A binder for this site on tRNA-specific adenosine deaminase faced a mixed chemical problem: it had to cover nonpolar side chains, satisfy the backbone groups of exposed loops, and lie against a helix rich in charged residues.

The target sequence was: MRQPQIIDRSRDQEFMRLALELAAQGAAMGEVPVGAVLVQHGQVIGRGFNCPISGSDPSAHAEMVAIRAAAQAASNYRLPGSTLYVTLEPCSMCAGLIVHSRINRVVYGALEPKAGVVQSQGQFFTQGFLNHRVIFEGGVLAEECGTILSEFFKARRAKA

The starting design was a 94-residue minibinder: SRFLDAAERIAARARGPDDDDEYFDRLESFEFAALFYRLEDDPDDEVDPDRLERVVDALEAVADSPVARRIFDDRFLHFVARRLRALIARLRAR

A model of the two together, with the target as the first chain:
């Protein structure tokens, strides 16, 4: 059994705010505004925002883009000792990638009531079939992360 | 509280006609989820546990309705209700 790890939360809001800045870039392109940063040893090693429409890529979620960038930069698809910050609760596709990448910790902002699998639609990271344990926490800058989404949909409904 | 008002609107909408509006569904779902997190983070926001319980009962009554499932899928409102009943118990114990 491994020793319990100390979780350092002191910079969580800082990194989530960087993820929010990326989400805003996606919104400016007409994408649902979700942003992500991957942090290792206090350094951002990957960044992404949701871009499935502009990239014609159904897998181009913020988490996917950030993790791909980090893996390429590290020349390794495993990213141990890293923390992923994402403005919206991960879906099942991204949750699976997070496990496969050996990311240690996931921090998310807003719940995704319909597609989120960390707490909203299940407890994905606690399932017994997984071969890697991911520490997860939600609610970091939850109000800001939720507001950018609700304002995006409010604006688009008004134009429709 | 803003959460209670939003929850009452959702319960009323779920009982009413199925006016499919994807952008409004997404707007409402994210606003409700944010208010839920805010309530859990600061439960001393002058929440009356009796009103909260009536609202939780109303949400559970509609949680499996076609409208609620379109907005929140199968499990989200049940997850919310479970967490809020725990909160109600804590508020009543103080």
């Amino acid at each position: 059994m491994r020793q319990p790890q100390i979780i350092d939360r002191s910079r969580d809001q800082e990194f989530m705010r960087l993820a929010l800045e990326l989400a805003a870039q996606g919104a400016a392109m007409g994408e649902v505004p979700v942003g992500a940063v991957l942090v290792q040893h206090g350094q951002v090693i990957g960044r992404g925002f949701n871009c499935p429409i502009s990239g014609s890529d159904p897998s181009a979620h913020a988490e996917m883009v950030a993790i791909r960038a980090a893996a390429q930069a590290a020349s390794n698809y495993r990213l141990p000792g890293s923390t992923l910050y994402v403005t919206l609760e991960p879906c099942s596709m991204c949750a699976g990638l997070i496990v496969h990448s050996r990311i240690n910790r996931v921090v998310y902002g807003a719940l995704e009531p319909k597609a989120g699998v960390v707490q909203s639609q299940g407890q994905f990271f606690t399932q017994g079939f997984l071969n890697h344990r991911v520490i997860f926490e939600g609610g970091v800058l939850a109000e800001e992360c939720g507001t950018i989404l609700s304002e995006f949909f409010k604006a688009r409904r008004a134009k429709a | 509280s803003r959460f209670l008002d939003a929850a009452e609107r959702i319960a009323a909408r779920a009982r009413g006609p199925d006016d499919d509006d994807e952008y409004f569904d997404r707007l409402e779902s994210f606003e409700f989820a944010a208010l839920f997190y805010r309530l859990e983070d600061d439960p001393d926001d002058e929440v009356d546990p009796d009103r909260l319980e009536r609202v939780v009962d109303a949400l559970e009554a509609v949680a499996d309705s076609p409208v609620a499932r379109r907005i929140f899928d199968d499990r989200f409102l049940h997850f919310v209700a479970r967490r809020l009943r725990a909160l109600i118990a804590r508020l009543r114990a103080r």

All structures and effects described here were computed, and none was measured experimentally.

The first candidate carried p.Arg26Val, and the starting design was predicted to be by far the better binder. In the binder's second helix, Arg26 had formed a salt bridge with target Glu112 and rested against Phe153. The valine variant could not be placed reliably; its β-branched side chain may have suited this helical position poorly.

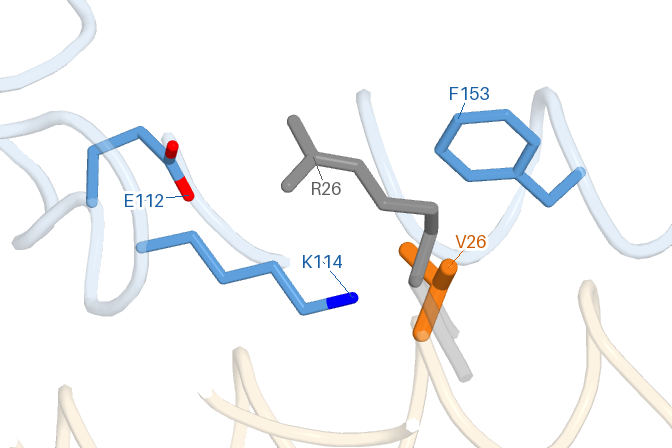
The p.Arg26Val site, with the old side chain gray, the new one orange, and target Glu112, Lys114 and Phe153 blue. Throughout, dashed lines are the polar contacts of just the one model drawn; a bond that most other predictions lack is treated as absent in the text.

Where p.Ala33Tyr, p.Arg75Gln and p.Arg83Ala were made together, predicted affinity fell sharply. Binder Ala33 had sat against target Pro113, Arg75 had hydrogen-bonded to target Gln121, and Arg83 had only grazed target Gln119. No dependable complex emerged, and the loss could not be assigned to one mutation.

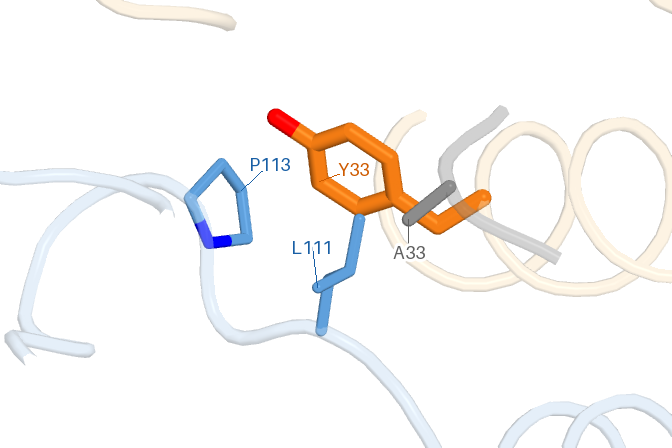
The p.Ala33Tyr site with target Leu111 and Pro113.

After p.Phe76Tyr, the binder was expected to hold on far more loosely than the running best. Phe76, in its fifth helix, had nestled against target Leu111, Pro113 and Ser120. The variant's placement was uncertain, but I suspect the added hydroxyl was costly in those largely nonpolar surroundings.

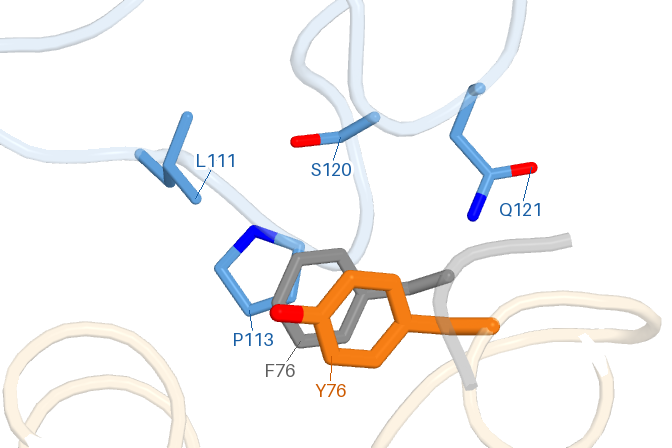
The p.Phe76Tyr site with target Leu111, Pro113, Ser120 and Gln121.

Swapping in p.Glu31Thr gave a much weaker predicted binder. Glu31, in the second helix, had only brushed target Ser150, so its contacts did not explain why the variant lacked a convincing binding mode. Threonine's low helix propensity may have contributed.

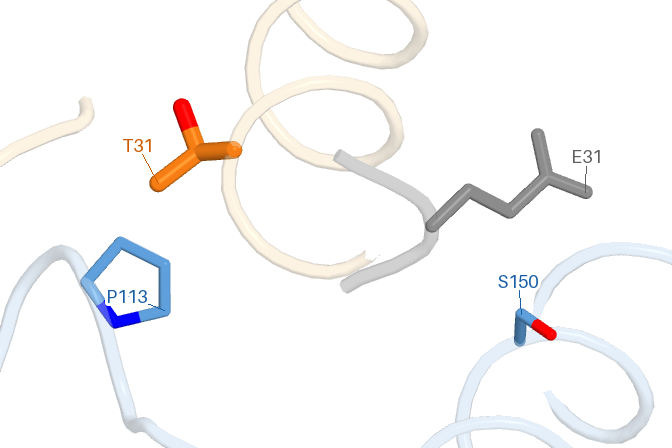
The p.Glu31Thr variant laid onto the earlier design's pose, with target Pro113 and Ser150.

With p.Phe24His applied, modelled binding was enhanced. Both rings at this second-helix position lay against target Arg157, so the contacts offered no clear reason, though a more polar ring may have suited that charged neighbour. This candidate became the running best.

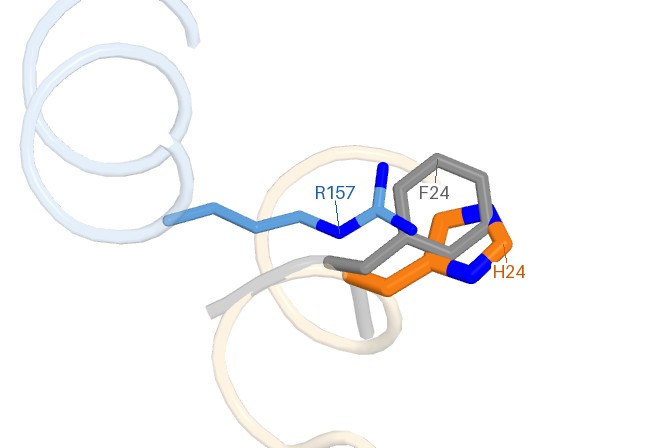
The p.Phe24His site with target Arg157.

On that background, p.Ser29Trp was predicted to make binding far worse. The binder's small Ser29 had fitted against target Pro113. An indole probably needed more room than was available, although there was no trustworthy complex in which to check.

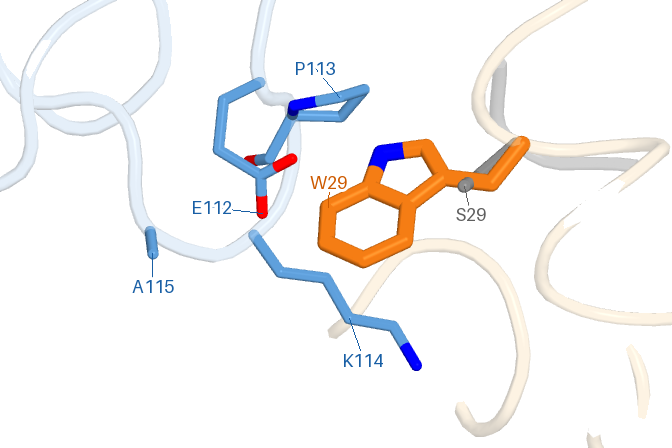
The p.Ser29Trp site with target Glu112, Pro113, Lys114 and Ala115.

The candidate carrying p.Asp73Gly was predicted to outperform the running best by a wide margin. Asp73, in a binder loop, had leaned on target Lys114 and Gln121, which glycine scarcely reached. Binder Asp74 gained a hydrogen bond from its backbone to Gln121, while binder Tyr37 lost its bond to target Gln119 and Arg75 lost one to the Gln121 backbone. Glycine's flexibility perhaps let the loop settle more comfortably. The mutation was kept.

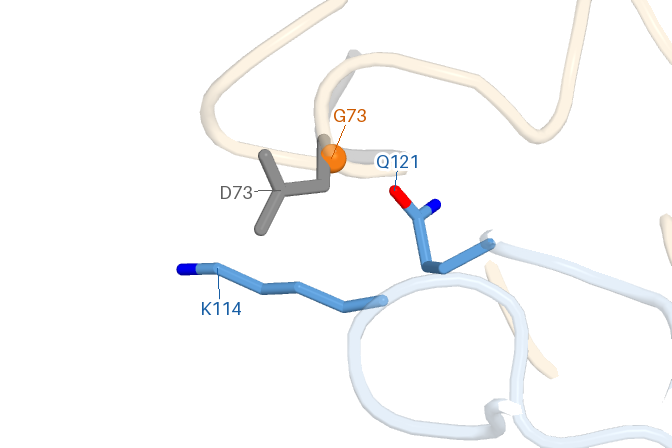
The p.Asp73Gly site with target Lys114 and Gln121.

Where p.Leu27Ala, p.Tyr37Gln and p.Asp41Arg were made along the second helix, computed affinity climbed. Binder Ala27 largely withdrew from target Ser150 and Lys154, while binder Phe30 reached the serine and Glu31 formed a salt bridge with the lysine. Gln37 retained most of the tyrosine's packing and added hydrogen bonds to the backbone of target Gly109 and Leu111, a natural role for an amide. Binder Arg41 made only glancing contact. No mutation could be credited alone, and all three were carried forward.

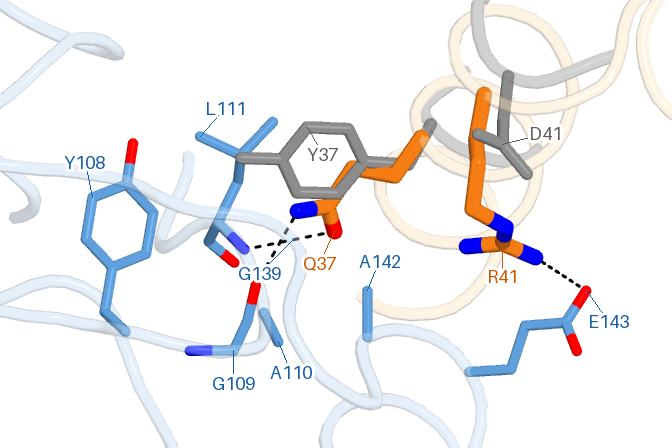
The p.Tyr37Gln and p.Asp41Arg sites with target Gly109, Ala110, Leu111, Gly139, Ala142 and Glu143.

After p.Ala33Trp, p.Gln37Tyr and p.Arg75Thr, the modelled grip was far looser than that of the running best. Binder Trp33 lay against target Ala110, Leu111, Ala142 and Gly146 instead of Pro113. Tyr37 exchanged the glutamine's hydrogen bonds for one to the backbone of target Gly139, and Thr75 bonded to target Ser120 and Gln121. Binder Ser29 and Phe36 lost their packing, suggesting that the added bulk displaced the helix.

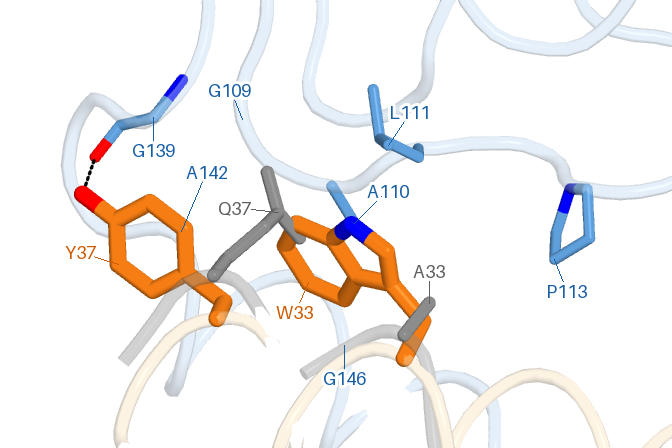
The p.Gln37Tyr and p.Ala33Trp sites with target Gly109, Ala110, Leu111, Pro113, Gly139, Ala142 and Gly146.

Swapping in p.Ser29Asn, p.Arg38Asn and p.Ile71Asp produced a weaker predicted binder. Asn29 kept little of the serine's contact with target Pro113, and Asn38 gave up the arginine's salt bridge to target Glu143. Binder position 71 remained marginal to target Lys114. Binder Arg26 also lost its salt bridge and Phe30 some packing, so the cost may have been spread out.

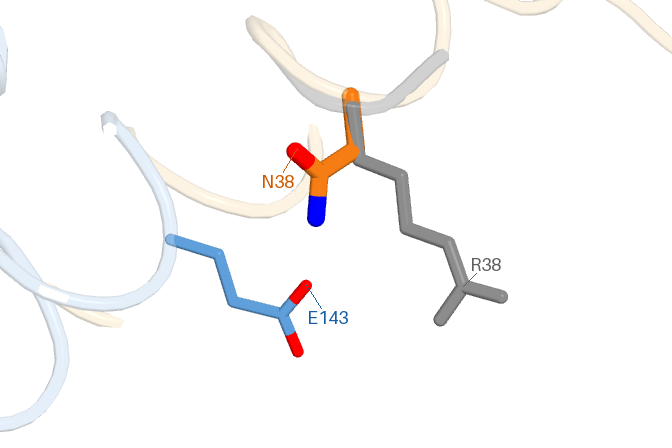
The p.Arg38Asn site with target Glu143.

With p.Phe30Asn applied, computed binding was reduced. The binder's phenyl ring had spanned target Leu88, Glu112, Pro113, Leu149, Ser150 and Phe153, linking the loops to the helix. Asparagine reached only Leu149 and Ser150, and the binder's Arg26 salt bridge disappeared. A short polar group apparently could not fill this largely hydrophobic hollow.

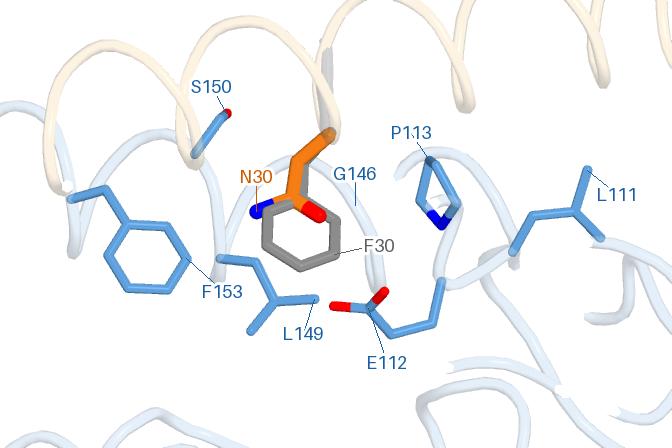
The p.Phe30Asn site with target Glu112, Pro113, Leu149, Ser150 and Phe153.

The mutation p.Arg41Lys made no appreciable difference to predicted binding. Binder Arg41 had only skimmed target Gly139, Ala142 and Glu143, and lysine made no lasting contact, consistent with a peripheral position. Arginine stayed.

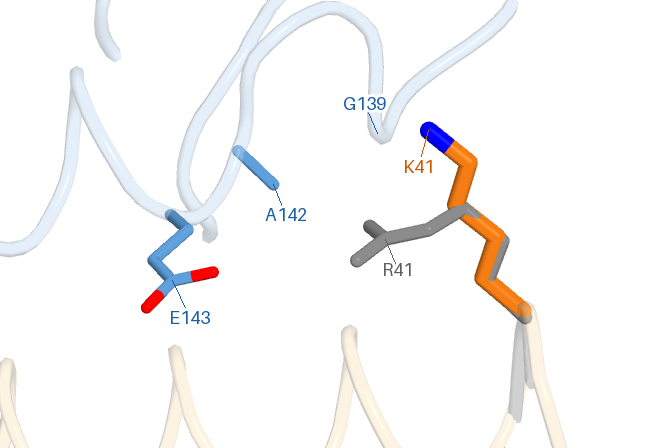
The p.Arg41Lys site with target Gly139, Ala142 and Glu143.

Against a candidate combining p.Arg38Trp, p.Phe72Asn and p.Phe79Ile, the running best was predicted to be much the better binder. Trp38 lost the salt bridge to target Glu143. Asn72 kept its backbone hydrogen bond to target Gln121 but no longer covered Pro113, and Ile79 lost the ring's packing against target Leu111 and Gln119. Stripping aromatic cover from these loops was a plausible cause, though it was not isolated.

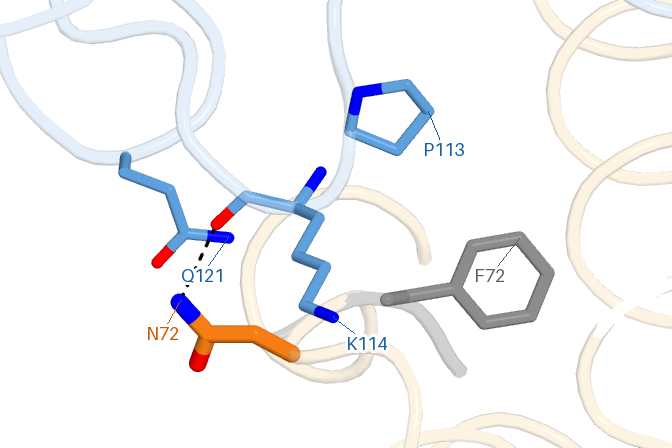
The p.Phe72Asn site with target Pro113, Lys114 and Gln121.

Where p.Ala33Tyr was made alone, predicted affinity dropped steeply. The tyrosine met target Leu111 instead of Pro113, while binder Tyr23, Phe36 and Gln37 each lost packing. Like the earlier aromatic substitutions here, this suggested that the helix needed a small residue to approach closely.

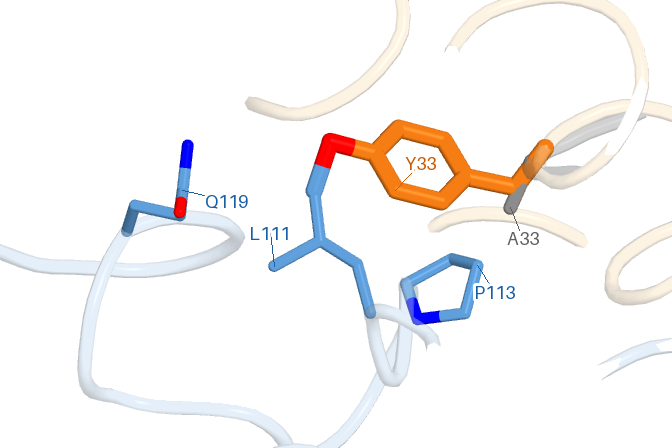
The p.Ala33Tyr site with target Leu111, Pro113 and Gln119.

After p.Arg26Gln, the binder was expected to hold on about as tightly as the running best, which was retained. Glutamine lost the salt bridge to target Glu112 but still lay against Phe153, implying that the charge pair contributed little here.

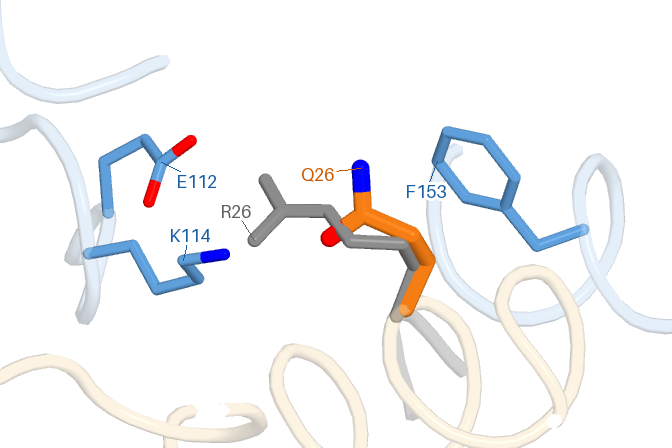
The p.Arg26Gln site with target Glu112, Lys114 and Phe153.

Swapping in p.Arg38Lys left predicted binding much like that of the running best. The salt bridge to target Glu143 faded to a slight contact, so this ion pair also seemed dispensable. The mutation was not kept.

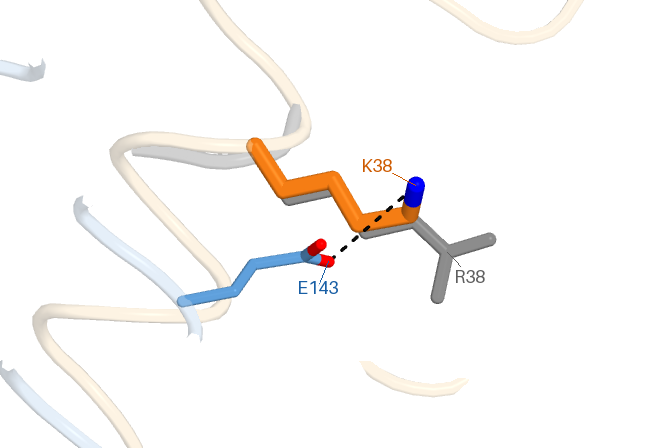
The p.Arg38Lys site with target Glu143.

With p.Arg26Leu applied, modelled binding was maintained, and the running best stood. Leucine, like glutamine, preserved contact with target Phe153 without pairing with Glu112. Valine's earlier result therefore probably reflected shape or helix propensity more than charge, although it arose on a different background.

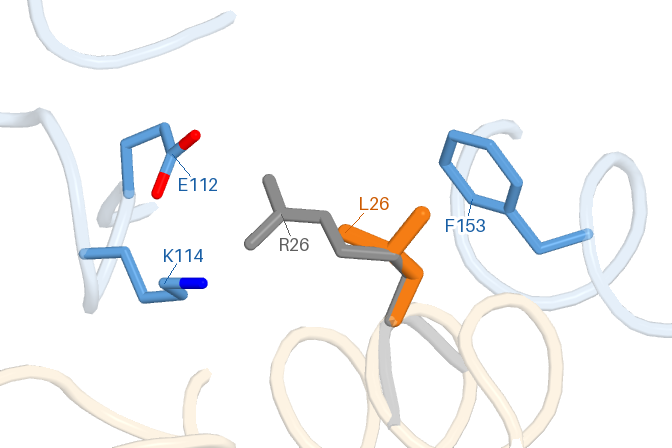
The p.Arg26Leu site with target Glu112, Lys114 and Phe153.

Together, p.Ala33Tyr, p.Gln37Leu and p.Phe72Asp were predicted to make binding far worse. No reliable complex was obtained. The binder had lost the amide that bonded to target Gly109 and Leu111 and a ring that covered Pro113, but Tyr33 alone had already been enough for a large loss.

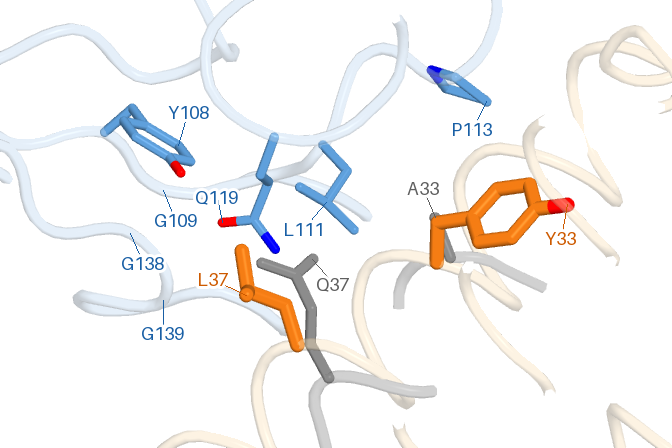
The p.Gln37Leu and p.Ala33Tyr sites with target Gly109, Leu111, Pro113, Gln119 and Gly139.

The best design overall carried p.Phe24His, p.Leu27Ala, p.Tyr37Gln, p.Asp41Arg and p.Asp73Gly. Its interface was modelled with confidence, and it was predicted to bind far better than the start.

Its sequence was: SRFLDAAERIAARARGPDDDDEYHDRAESFEFAALFQRLERDPDDEVDPDRLERVVDALEAVADSPVARRIFGDRFLHFVARRLRALIARLRAR

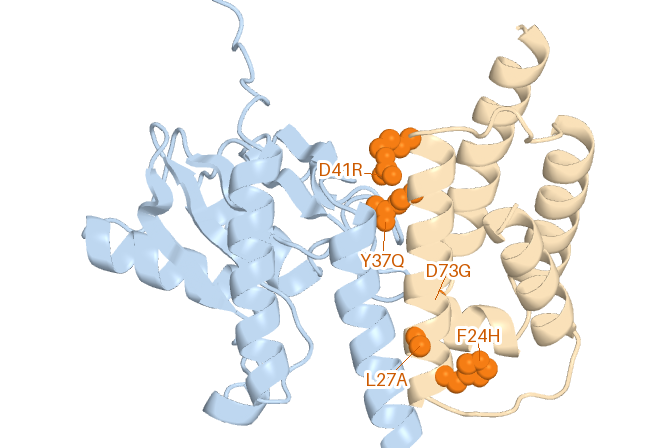
The final complex, with the target pale blue, the binder pale orange, and side chains differing from the start as orange spheres.

For this target, the predictions favored nonpolar cover around its Leu111 and Pro113, supplied by binder Phe30 and Phe76 and probably Phe72 and Phe79. They favored small binder residues at 33 and 29, glycine at loop position 73, and histidine at 24 beside target Arg157. Binder Gln37 suited the exposed target backbone, though its benefit was never isolated. Charge pairs seemed less important: binder position 26 accepted arginine, glutamine or leucine against target Phe153, and 38 and 41 accepted lysine. The changes to avoid in the binder were bulky rings at 29 or 33, polar replacements for Phe30 or Phe76, valine at 26 and threonine at 31.